# Substitutions in an antibody against nucleoid-associated protein KDA58_15590

The surface this antibody covers spans strands, loops and neighbouring helices, with charged and polar side chains around a few hydrophobic ones. It belongs to nucleoid-associated protein KDA58_15590 from a Planctomycetaceae bacterium. All structures and binding effects described here are computed, and none is measured.

Target sequence: MFQGLAQMAKLLSNPQEIQNQAQQMKSRLADMRLPGDAAEGRVQVEASGDHRILSISIDEQLLQEGPEIVQGHVLSACNAALERARSAAAQELSQLTSGLGLPGLDKFLG

Starting heavy and light variable domains: VH: QVQLQESGPGLVAPSQSLSITCTVSGFSLTSHDVNWVRQPPGKGLEWLGMINKHGDTFYNSALKSRLSISKDNSKSQVFLKMNSLHTDDTARYYCARQIVTALSYWGQGTTLTVSS VL: DIVLTQSPASLSASVGETVTITCRASGNMYAFGAWYQQKQGKSPQLLVYYNDNLKDGVPSRFSGSGSGTQYSLKINSLQPDDFGSYYCQHYDNGITTFGGGTKLEIK

Predicted structure:
């Protein structure tokens, strides 16, 4: 209880540190490569921590199974990658608030 | 069916160089990444490096100065080269195919002994 | 580079027991953890990837869990075939790191 108020006061007294840490987090999120796959790795997707699909790779042999099957696997792999990207971003926010000496503040800011 | 098979010299003298070949079947080297891992007798697994589907290479930072990984996509072969061998390099050497972030298929490994 | 600390280094247990092996990382692991089993004289075999996804063919008595800097492998109702060595693994942008291993021995 008292930690939350003291942490808020500390946060408000150091605006340059907050800005620097937020920029570092934004850069780390953009550099992340979060995976998703389907068909035992025959479709592989990478997403960034800021929720961009960065690459889609499809095994050439899978293409022979037809467009409906391929589309289903691509959809599944993309959604798995984006879900992991969301989880990774949440973990970065939690780490940022702990690094500022503000454990628990991530739930307050969210 | 995915298979990986390592072949190497078996016995090499110190200060010489090692060359091990991983021959793969059941998948294309242009679609999957291949890793090298070694295991000294009675010890744990040590990652050596990886060559990705695009031909980019990544190495264990402690061994990077002595390692070279390359491949020939048309022959389905991946190559591990290691210079300046020490007796501490005695180990079983594996190649393994990566599924995204994990090593899903492993060869049986080949033993290298570094001895005078 | 991420440093992985795997514990315990060795573990004795009886058939039918439940055991847990833990891997702790020096930094956030996100979804990049994996677990391997190695029986004596054999190649390692993938059990779990993405922290908690079982590879096809792995019995459901194996389970992975964890987030942040720690993840675990749990083996329910140990079978005789489960004894051997276990390794955790982390992956980060092309770099793979293994834990030091856990020998699981019959009591």
């Amino acid at each position: 209880m008292f930690q939350g108020l003291a942490q808020m006061a500390k946060l408000l007294s150091n605006p340059q540190e907050i800005q620097n840490q937020a920029q570092q987090m934004k850069s780390r999120l953009a550099d992340m490569r979060l995976p998703g796959d389907a068909a035992e790795g025959r479709v592989q997707v990478e997403a960034s921590g800021d929720h961009r699909i960065l690459s889609i790779s499809i095994d050439e042999q899978l293409l022979q199974e037809g467009p409906e099957i391929v589309q289903g696997h691509v959809l599944s792999a993309c959604n798995a990658a984006l879900e992991r990207a969301r989880s990774a971003a949440a973990q970065e926010l939690s780490q940022l608030t702990s690094g500022l000496g503000l454990p628990g503040l991530d739930k307050f800011l969210g | 069916q995915v298979q990986l098979q390592e072949s190497g010299p078996g016995l090499v003298a110190p200060s010489q160089s090692l060359s091990i070949t991983c021959t793969v079947s059941g998948f294309s080297l242009t679609s999957h990444d291949v890793n090298w891992v070694r295991q000294p007798p009675g010890k744990g697994l040590e990652w050596l490096g990886m060559i990705n589907k695009h031909g980019d290479t990544f190495y264990n930072s402690a061994l990077k100065s002595r390692l070279s990984i390359s491949k020939d996509n048309s022959k389905s072969q991946v190559f591990l080269k290691m210079n300046s061998l020490h007796t501490d390099d005695t180990a079983r050497y594996y190649c393994a195919r990566q599924i995204v972030t994990a090593l899903s298929y492993w060869g049986q490994g080949t033993t290298l002994t570094v001895s005078s | 580079d991420i440093v992985l600390t795997q514990s315990p280094a060795s573990l004795s247990a009886s058939v039918g027991e439940t055991v847990t092996i833990t891997c702790r990382a020096s930094g956030n692991m996100y979804a990049f953890g994996a677990w391997y089993q190695q029986k004596q004289g054999k190649s390692p075999q993938l059990l779990v990837y993405y922290n908690d996804n079982l590879k096809d063919g792995v019995p459901s008595r194996f389970s992975g869990s964890g987030s942040g800097t720690q993840y675990s492998l749990k083996i329910n109702s140990l079978q005789p075939d489960d004894f051997g060595s276990y390794y955790c693994q982390h992956y980060d942008n092309g770099i793979t790191t293994f834990g030091g291993g856990t020998k699981l021995e019959i009591k």

Numbering runs sequentially along each chain, and antibody residues are marked heavy or light. Each variant is built on the current lead, the best design so far, and compared with it.

## Light tyrosine 30 to isoleucine, light aspartate 56 to arginine

What follows from removing a ring in CDR-L1 and reversing a charge in CDR-L2?

Predicted binding is reduced, and the starting design stays. Light Tyr30 lies against target Met32, Ala88, Gln91 and Glu92, hydrogen bonding to the last, while light Asp56 sits near the like-charged target Glu40. The variant cannot be placed reliably, so its contacts offer no explanation.

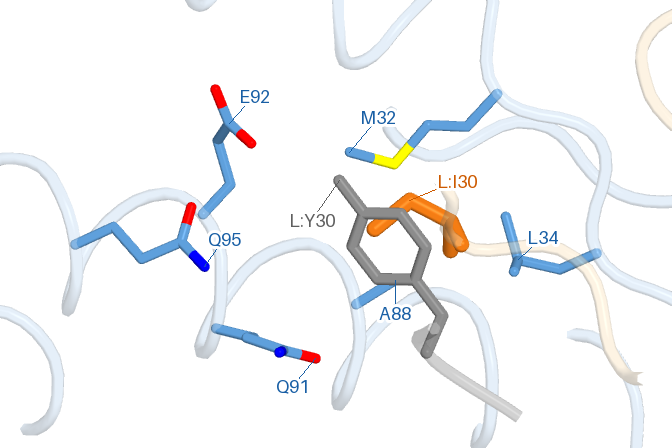
Light tyrosine 30 to isoleucine, with the old side chain gray, the new one orange, and target residues including Met32, Ala88 and Glu92 blue. These views use one predicted model apiece and draw its polar contacts as dashes; some don't hold up in repeat predictions, and the text doesn't count them.

## Heavy histidine 32 to phenylalanine

How does a nonpolar ring compare with a polar one in CDR-H1?

It comes out ahead in the prediction and becomes the current lead. Heavy His32 hydrogen bonds to target Asp59, whereas phenylalanine rests against target Gly41 and Arg42. Heavy Ser31 takes up a bond to Asp59, and heavy Lys53 gains one to target Gln44. The ring probably adds useful packing while its neighbour keeps the aspartate satisfied.

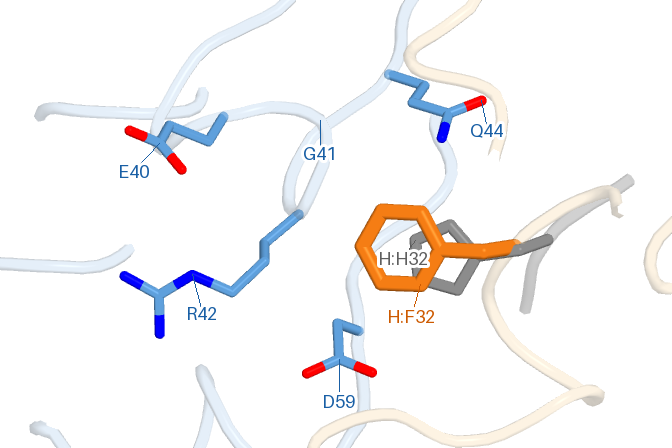
Heavy histidine 32 to phenylalanine, near target Gly41, Arg42 and Asp59.

## Heavy valine 100 to proline, light methionine 29 to isoleucine

What do a proline in CDR-H3 and a branched side chain in CDR-L1 do together?

They are predicted to strengthen binding, and both are carried forward. Heavy Pro100 meets target Pro35, Asp37 and Gln44, as valine does, and light position 29 has no lasting contact in either form. The contacts do not explain the gain, though either substitution might steady its loop.

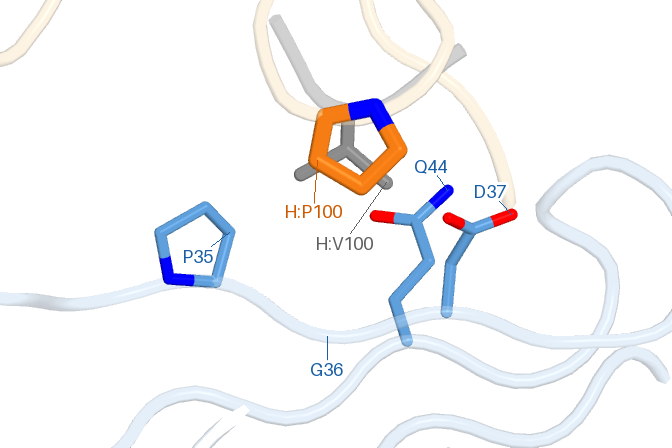
Heavy valine 100 to proline, beside target Pro35, Asp37 and Gln44.

## Heavy threonine 101 to tyrosine, light asparagine 93 to arginine

What happens with larger side chains in CDR-H3 and CDR-L3?

The variant comes out behind in the prediction and is dropped. Heavy Tyr101 keeps threonine's contact with target Pro35 and adds hydrogen bonds to target Glu46 and the Arg33 backbone. Light Arg93, unlike asparagine, reaches target Asp31 and bonds to its backbone. However, light Asn28 loses its bond to target Gln91, so the new bonds may come at a cost to the overall fit.

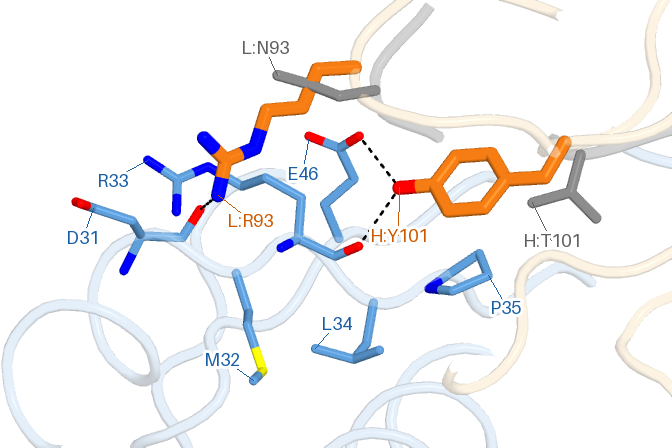
Heavy threonine 101 to tyrosine and light asparagine 93 to arginine, with target Asp31, Arg33, Pro35 and Glu46.

## Light phenylalanine 32 to leucine, light asparagine 93 to arginine

How does the same arginine fare alongside a smaller hydrophobic residue in CDR-L1?

Predicted binding is improved, and both substitutions join the current lead. Light Leu32 preserves the ring's contacts with target Leu34 and Pro35, and light Arg93 now lies along target Arg33. Light Asn28 gains packing with target Gln91 and a bond to Glu92, and heavy Lys53 meets target Ser57. Heavy Arg97 and Tyr105 lose their bonds to target Glu40. The interface seems to settle differently, but neither substitution can be credited alone.

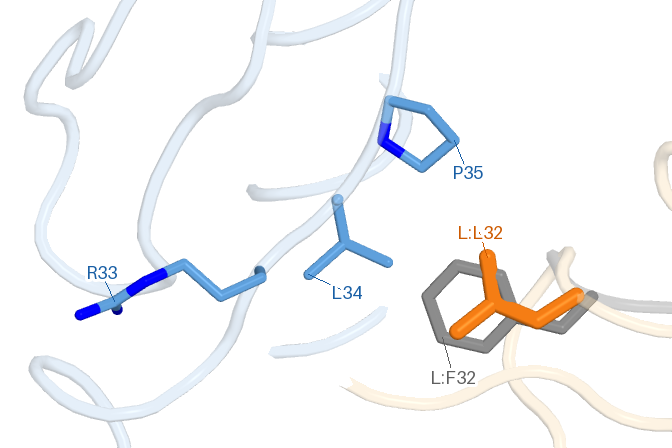
Light phenylalanine 32 to leucine, against target Arg33, Leu34 and Pro35.

## Light aspartate 56 to asparagine

What is the effect of neutralizing an acid in CDR-L2?

Predicted binding is essentially unchanged, so aspartate stays. Asparagine removes the like charge near target Glu40 but only grazes that residue. Any repulsion there is probably weak.

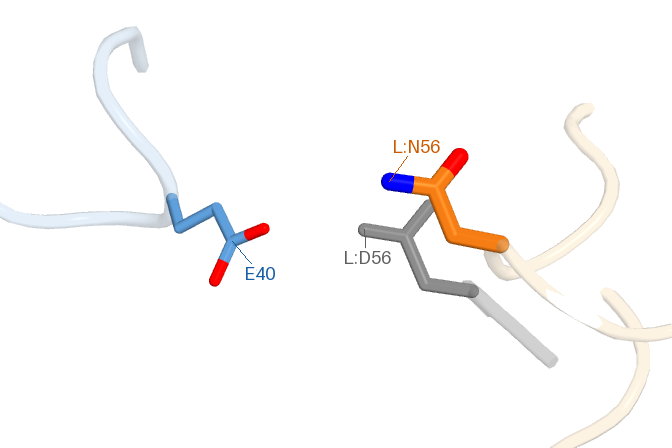
Light aspartate 56 to asparagine, near target Glu40.

## Light asparagine 28 to glycine, light arginine 93 to tyrosine

What if CDR-L1 sheds a side chain while CDR-L3 takes a ring?

The pair is predicted to weaken binding and is not kept. Light Tyr93 touches target Arg33 as arginine does, but glycine loses the hydrogen bonds from light Asn28 to target Gln91, Glu92 and Gln95. Light Tyr30, Ala31 and Leu32 also lose some packing, suggesting that the asparagine helps seat this loop.

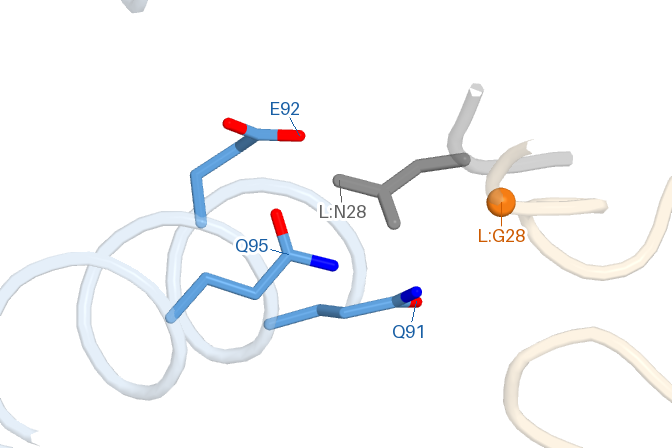
Light asparagine 28 to glycine, facing target Gln91, Glu92 and Gln95.

## Heavy histidine 54 to glycine, heavy proline 100 to glycine

How does the design respond to glycines in CDR-H2 and CDR-H3?

It comes out about level in the prediction, and the current lead stands. Heavy position 54 has no persistent contact either way. Heavy Gly100 trades proline's packing against target Asp37 and Gln44 for a backbone hydrogen bond to Gln44, while light Ala31 leaves target Arg84. These changes may roughly cancel.

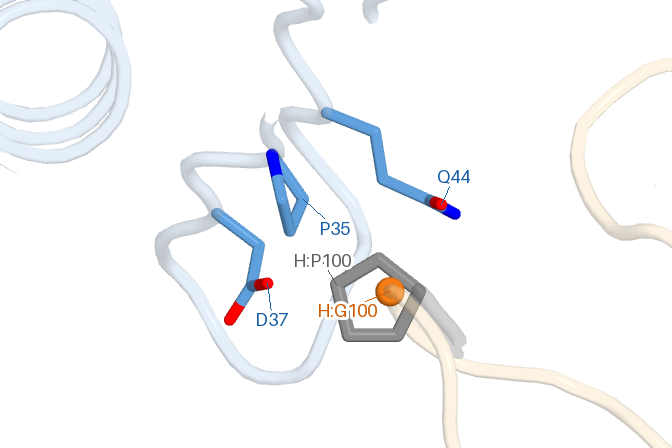
Heavy proline 100 to glycine, with target Pro35, Asp37 and Gln44.

## Light tyrosine 30 to phenylalanine, light tyrosine 50 to valine

What comes of making tyrosines in CDR-L1 and CDR-L2 nonpolar?

Predicted binding is greatly reduced, and both tyrosines stay. Light Phe30 cannot hydrogen bond to target Glu92 and touches Asp31 and Met32, losing Leu34, Ala88, Gln91 and Glu92. Light Val50 still meets target Pro35 and Arg84 but lacks tyrosine's bond to Asp37. Light Asn28 also loses its bonds to target Gln91 and Glu92. New contacts elsewhere, including a bond from light Asn53 to target Arg84, apparently do not compensate.

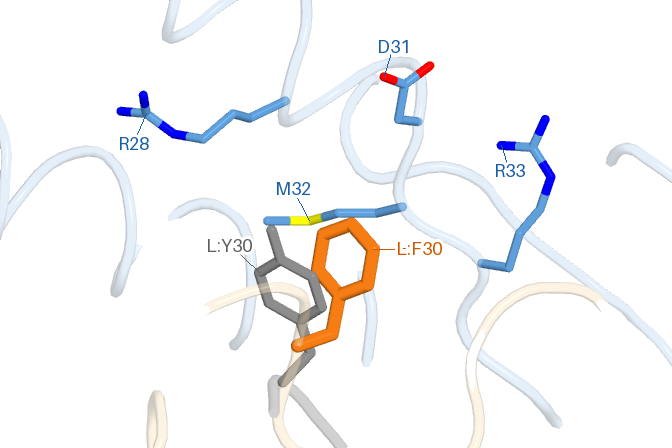
Light tyrosine 30 to phenylalanine, with the old binder laid onto the new pose near target Arg28, Asp31, Met32 and Arg33.

## Heavy phenylalanine 32 to methionine, heavy proline 100 to glutamate

Where do a flexible side chain in CDR-H1 and an acid in CDR-H3 leave the design?

It falls far behind in the prediction and is set aside. In the current lead, heavy Phe32 covers target Gly41 and Arg42, and heavy Pro100 touches target Asp37 and Gln44. The variant yields no trustworthy placement, so repulsion between the glutamate and Asp37 is only a possible cause.

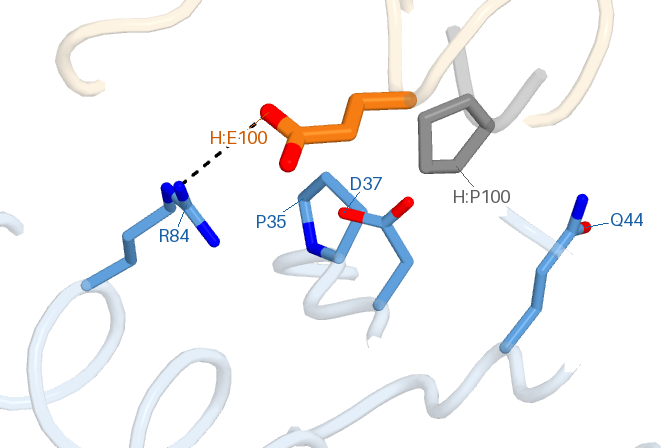
Heavy proline 100 to glutamate, with target Pro35, Asp37, Gln44 and Arg84.

## Heavy arginine 97 to lysine, light tyrosine 30 to arginine

What if CDR-H3 exchanges one basic residue for another and CDR-L1 acquires one?

This is predicted to weaken binding, so neither substitution is retained. Heavy Lys97 loses arginine's faint contact with target Glu40. Light Arg30 touches target Ala88 and forms a salt bridge with Glu92, but gives up Met32, Leu34 and Gln91. Light Asn28 also loses target Gln91. A charge pair seems a poor replacement for the ring's broad packing.

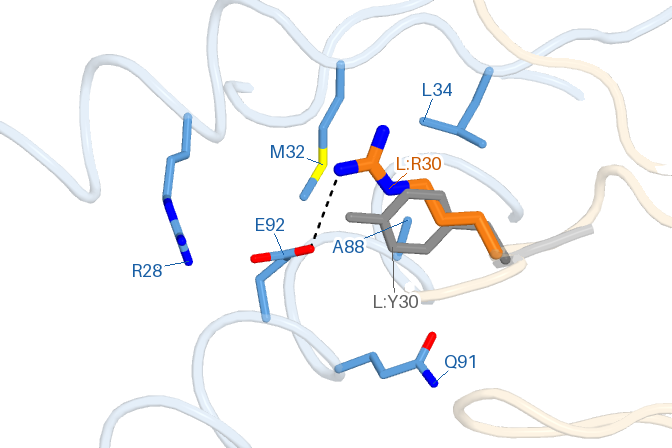
Light tyrosine 30 to arginine, among target Met32, Leu34, Ala88 and Glu92.

## Heavy arginine 97 to histidine, light tyrosine 50 to valine

How does the CDR-L2 valine perform with a histidine in CDR-H3?

The variant comes out behind in the prediction, leaving the current lead in place. Heavy His97 makes no lasting contact. Light Val50 keeps target Arg84 but loses Pro35 and the bond to Asp37, and light Asn28 again parts from target Gln91 and Glu92. Both valine variants lose these bonds, which points toward a role for light Tyr50 without isolating it.

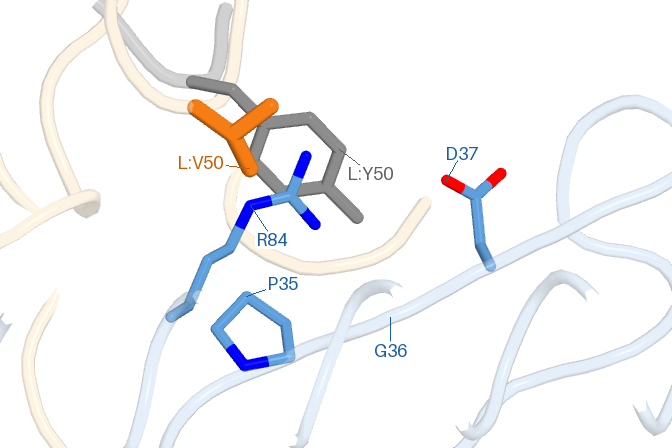
Light tyrosine 50 to valine, near target Pro35, Asp37 and Arg84.

## Heavy serine 104 to threonine

What does an extra methyl group do in CDR-H3?

Predicted binding stays about the same, and serine remains. Neither side chain consistently reaches the target, which probably explains the tolerance, although heavy Pro100 picks up contact with target Pro35.

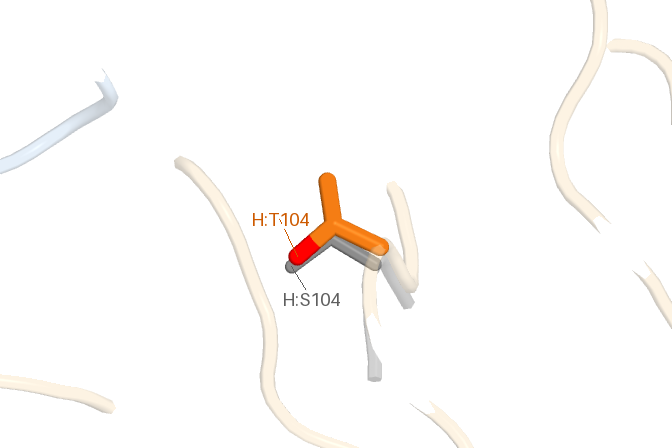
Heavy serine 104 to threonine, with no target residue close enough to draw.

## Heavy phenylalanine 32 to leucine, light tyrosine 30 to phenylalanine

What results from removing a ring in CDR-H1 and a hydroxyl in CDR-L1?

Predicted binding drops sharply, and the variant is discarded. Heavy Leu32 only brushes target Gly41 and Gln44, in place of the ring's packing against Gly41 and Arg42. Light Phe30 still touches target Met32, Ala88 and Glu92, but loses Leu34, Gln91 and the hydrogen bond. Light Ala31 and Leu32 lose contacts too, so both chains may fit less closely.

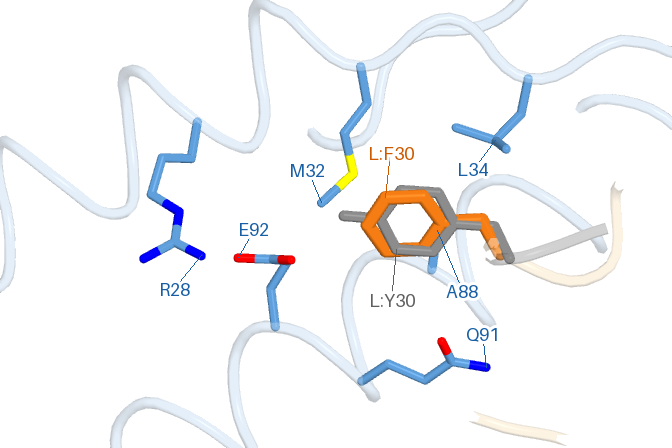
Light tyrosine 30 to phenylalanine, among target Met32, Leu34, Ala88, Gln91 and Glu92.

## Heavy lysine 53 to serine, light tyrosine 50 to histidine

How do smaller polar residues fare in CDR-H2 and CDR-L2?

They come out far behind in the prediction, and neither is kept. Heavy Ser53 loses lysine's contact with target Ser57. Light His50 touches and hydrogen bonds to target Arg84 but gives up Pro35 and Asp37, perhaps because it is shorter than tyrosine. Light Asn28, Ala31 and Leu32 also lose contacts.

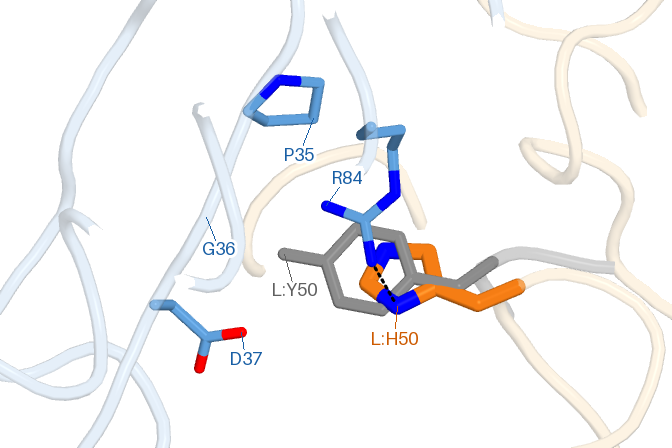
Light tyrosine 50 to histidine, beside target Pro35, Asp37 and Arg84.

## Heavy serine 31 to lysine

What happens when a long, positive side chain replaces a short, polar one in CDR-H1?

Lysine is predicted to weaken binding, so serine stays. Heavy Ser31 hydrogen bonds to target Asp59. Lysine still touches that residue, but bonds instead to the target Ile58 backbone and forms a salt bridge with Glu60. These interactions may not repay the cost of ordering and desolvating a flexible side chain.

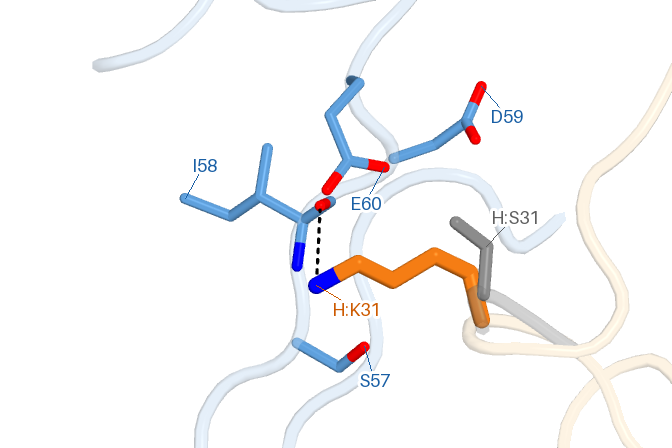
Heavy serine 31 to lysine, along target Ile58, Asp59 and Glu60.

## The resulting design

The best design carries heavy histidine 32 to phenylalanine, heavy valine 100 to proline, light methionine 29 to isoleucine, light phenylalanine 32 to leucine and light asparagine 93 to arginine. It comes out far ahead of the start in the prediction, with moderate confidence in its modelled interface.

Its sequences: VH: QVQLQESGPGLVAPSQSLSITCTVSGFSLTSFDVNWVRQPPGKGLEWLGMINKHGDTFYNSALKSRLSISKDNSKSQVFLKMNSLHTDDTARYYCARQIPTALSYWGQGTTLTVSS VL: DIVLTQSPASLSASVGETVTITCRASGNIYALGAWYQQKQGKSPQLLVYYNDNLKDGVPSRFSGSGSGTQYSLKINSLQPDDFGSYYCQHYDRGITTFGGGTKLEIK

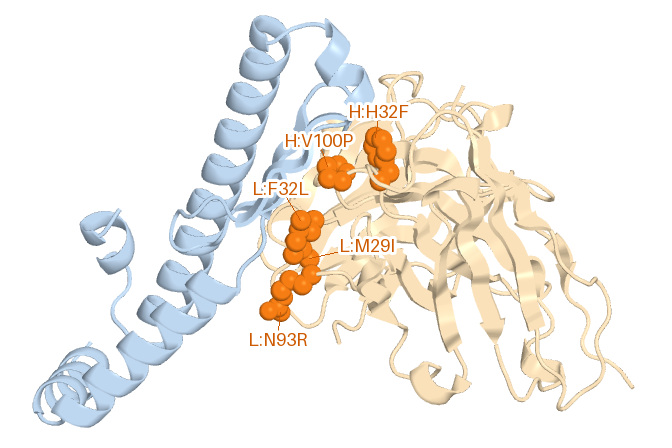
The whole final complex, with the target pale blue, the binder pale orange and side chains that differ from the start as orange spheres.

## What does this target want from a binder?

On the light chain, the predictions favor rings that both pack and donate a hydrogen bond: Tyr30 against target Met32, Leu34 and Ala88, bonded to Glu92, and Tyr50 against target Pro35 and Arg84, bonded to Asp37. They also favor the amide of light Asn28 facing target Gln91, Glu92 and Gln95, and light Leu32 together with light Arg93. All these preferences are inferred from paired substitutions.

On the heavy chain, single substitutions support Phe32 over target Gly41 and Arg42, and the small, polar Ser31 beside target Asp59. Heavy position 100 appears to accept proline or glycine, while glutamate there is suspect. Modest changes at light 56 and heavy 104 make little predicted difference.

The predictions argue against shrinking the rings at heavy 32, light 30 and light 50, removing the tyrosine hydroxyls, or trading established contacts for a new salt bridge.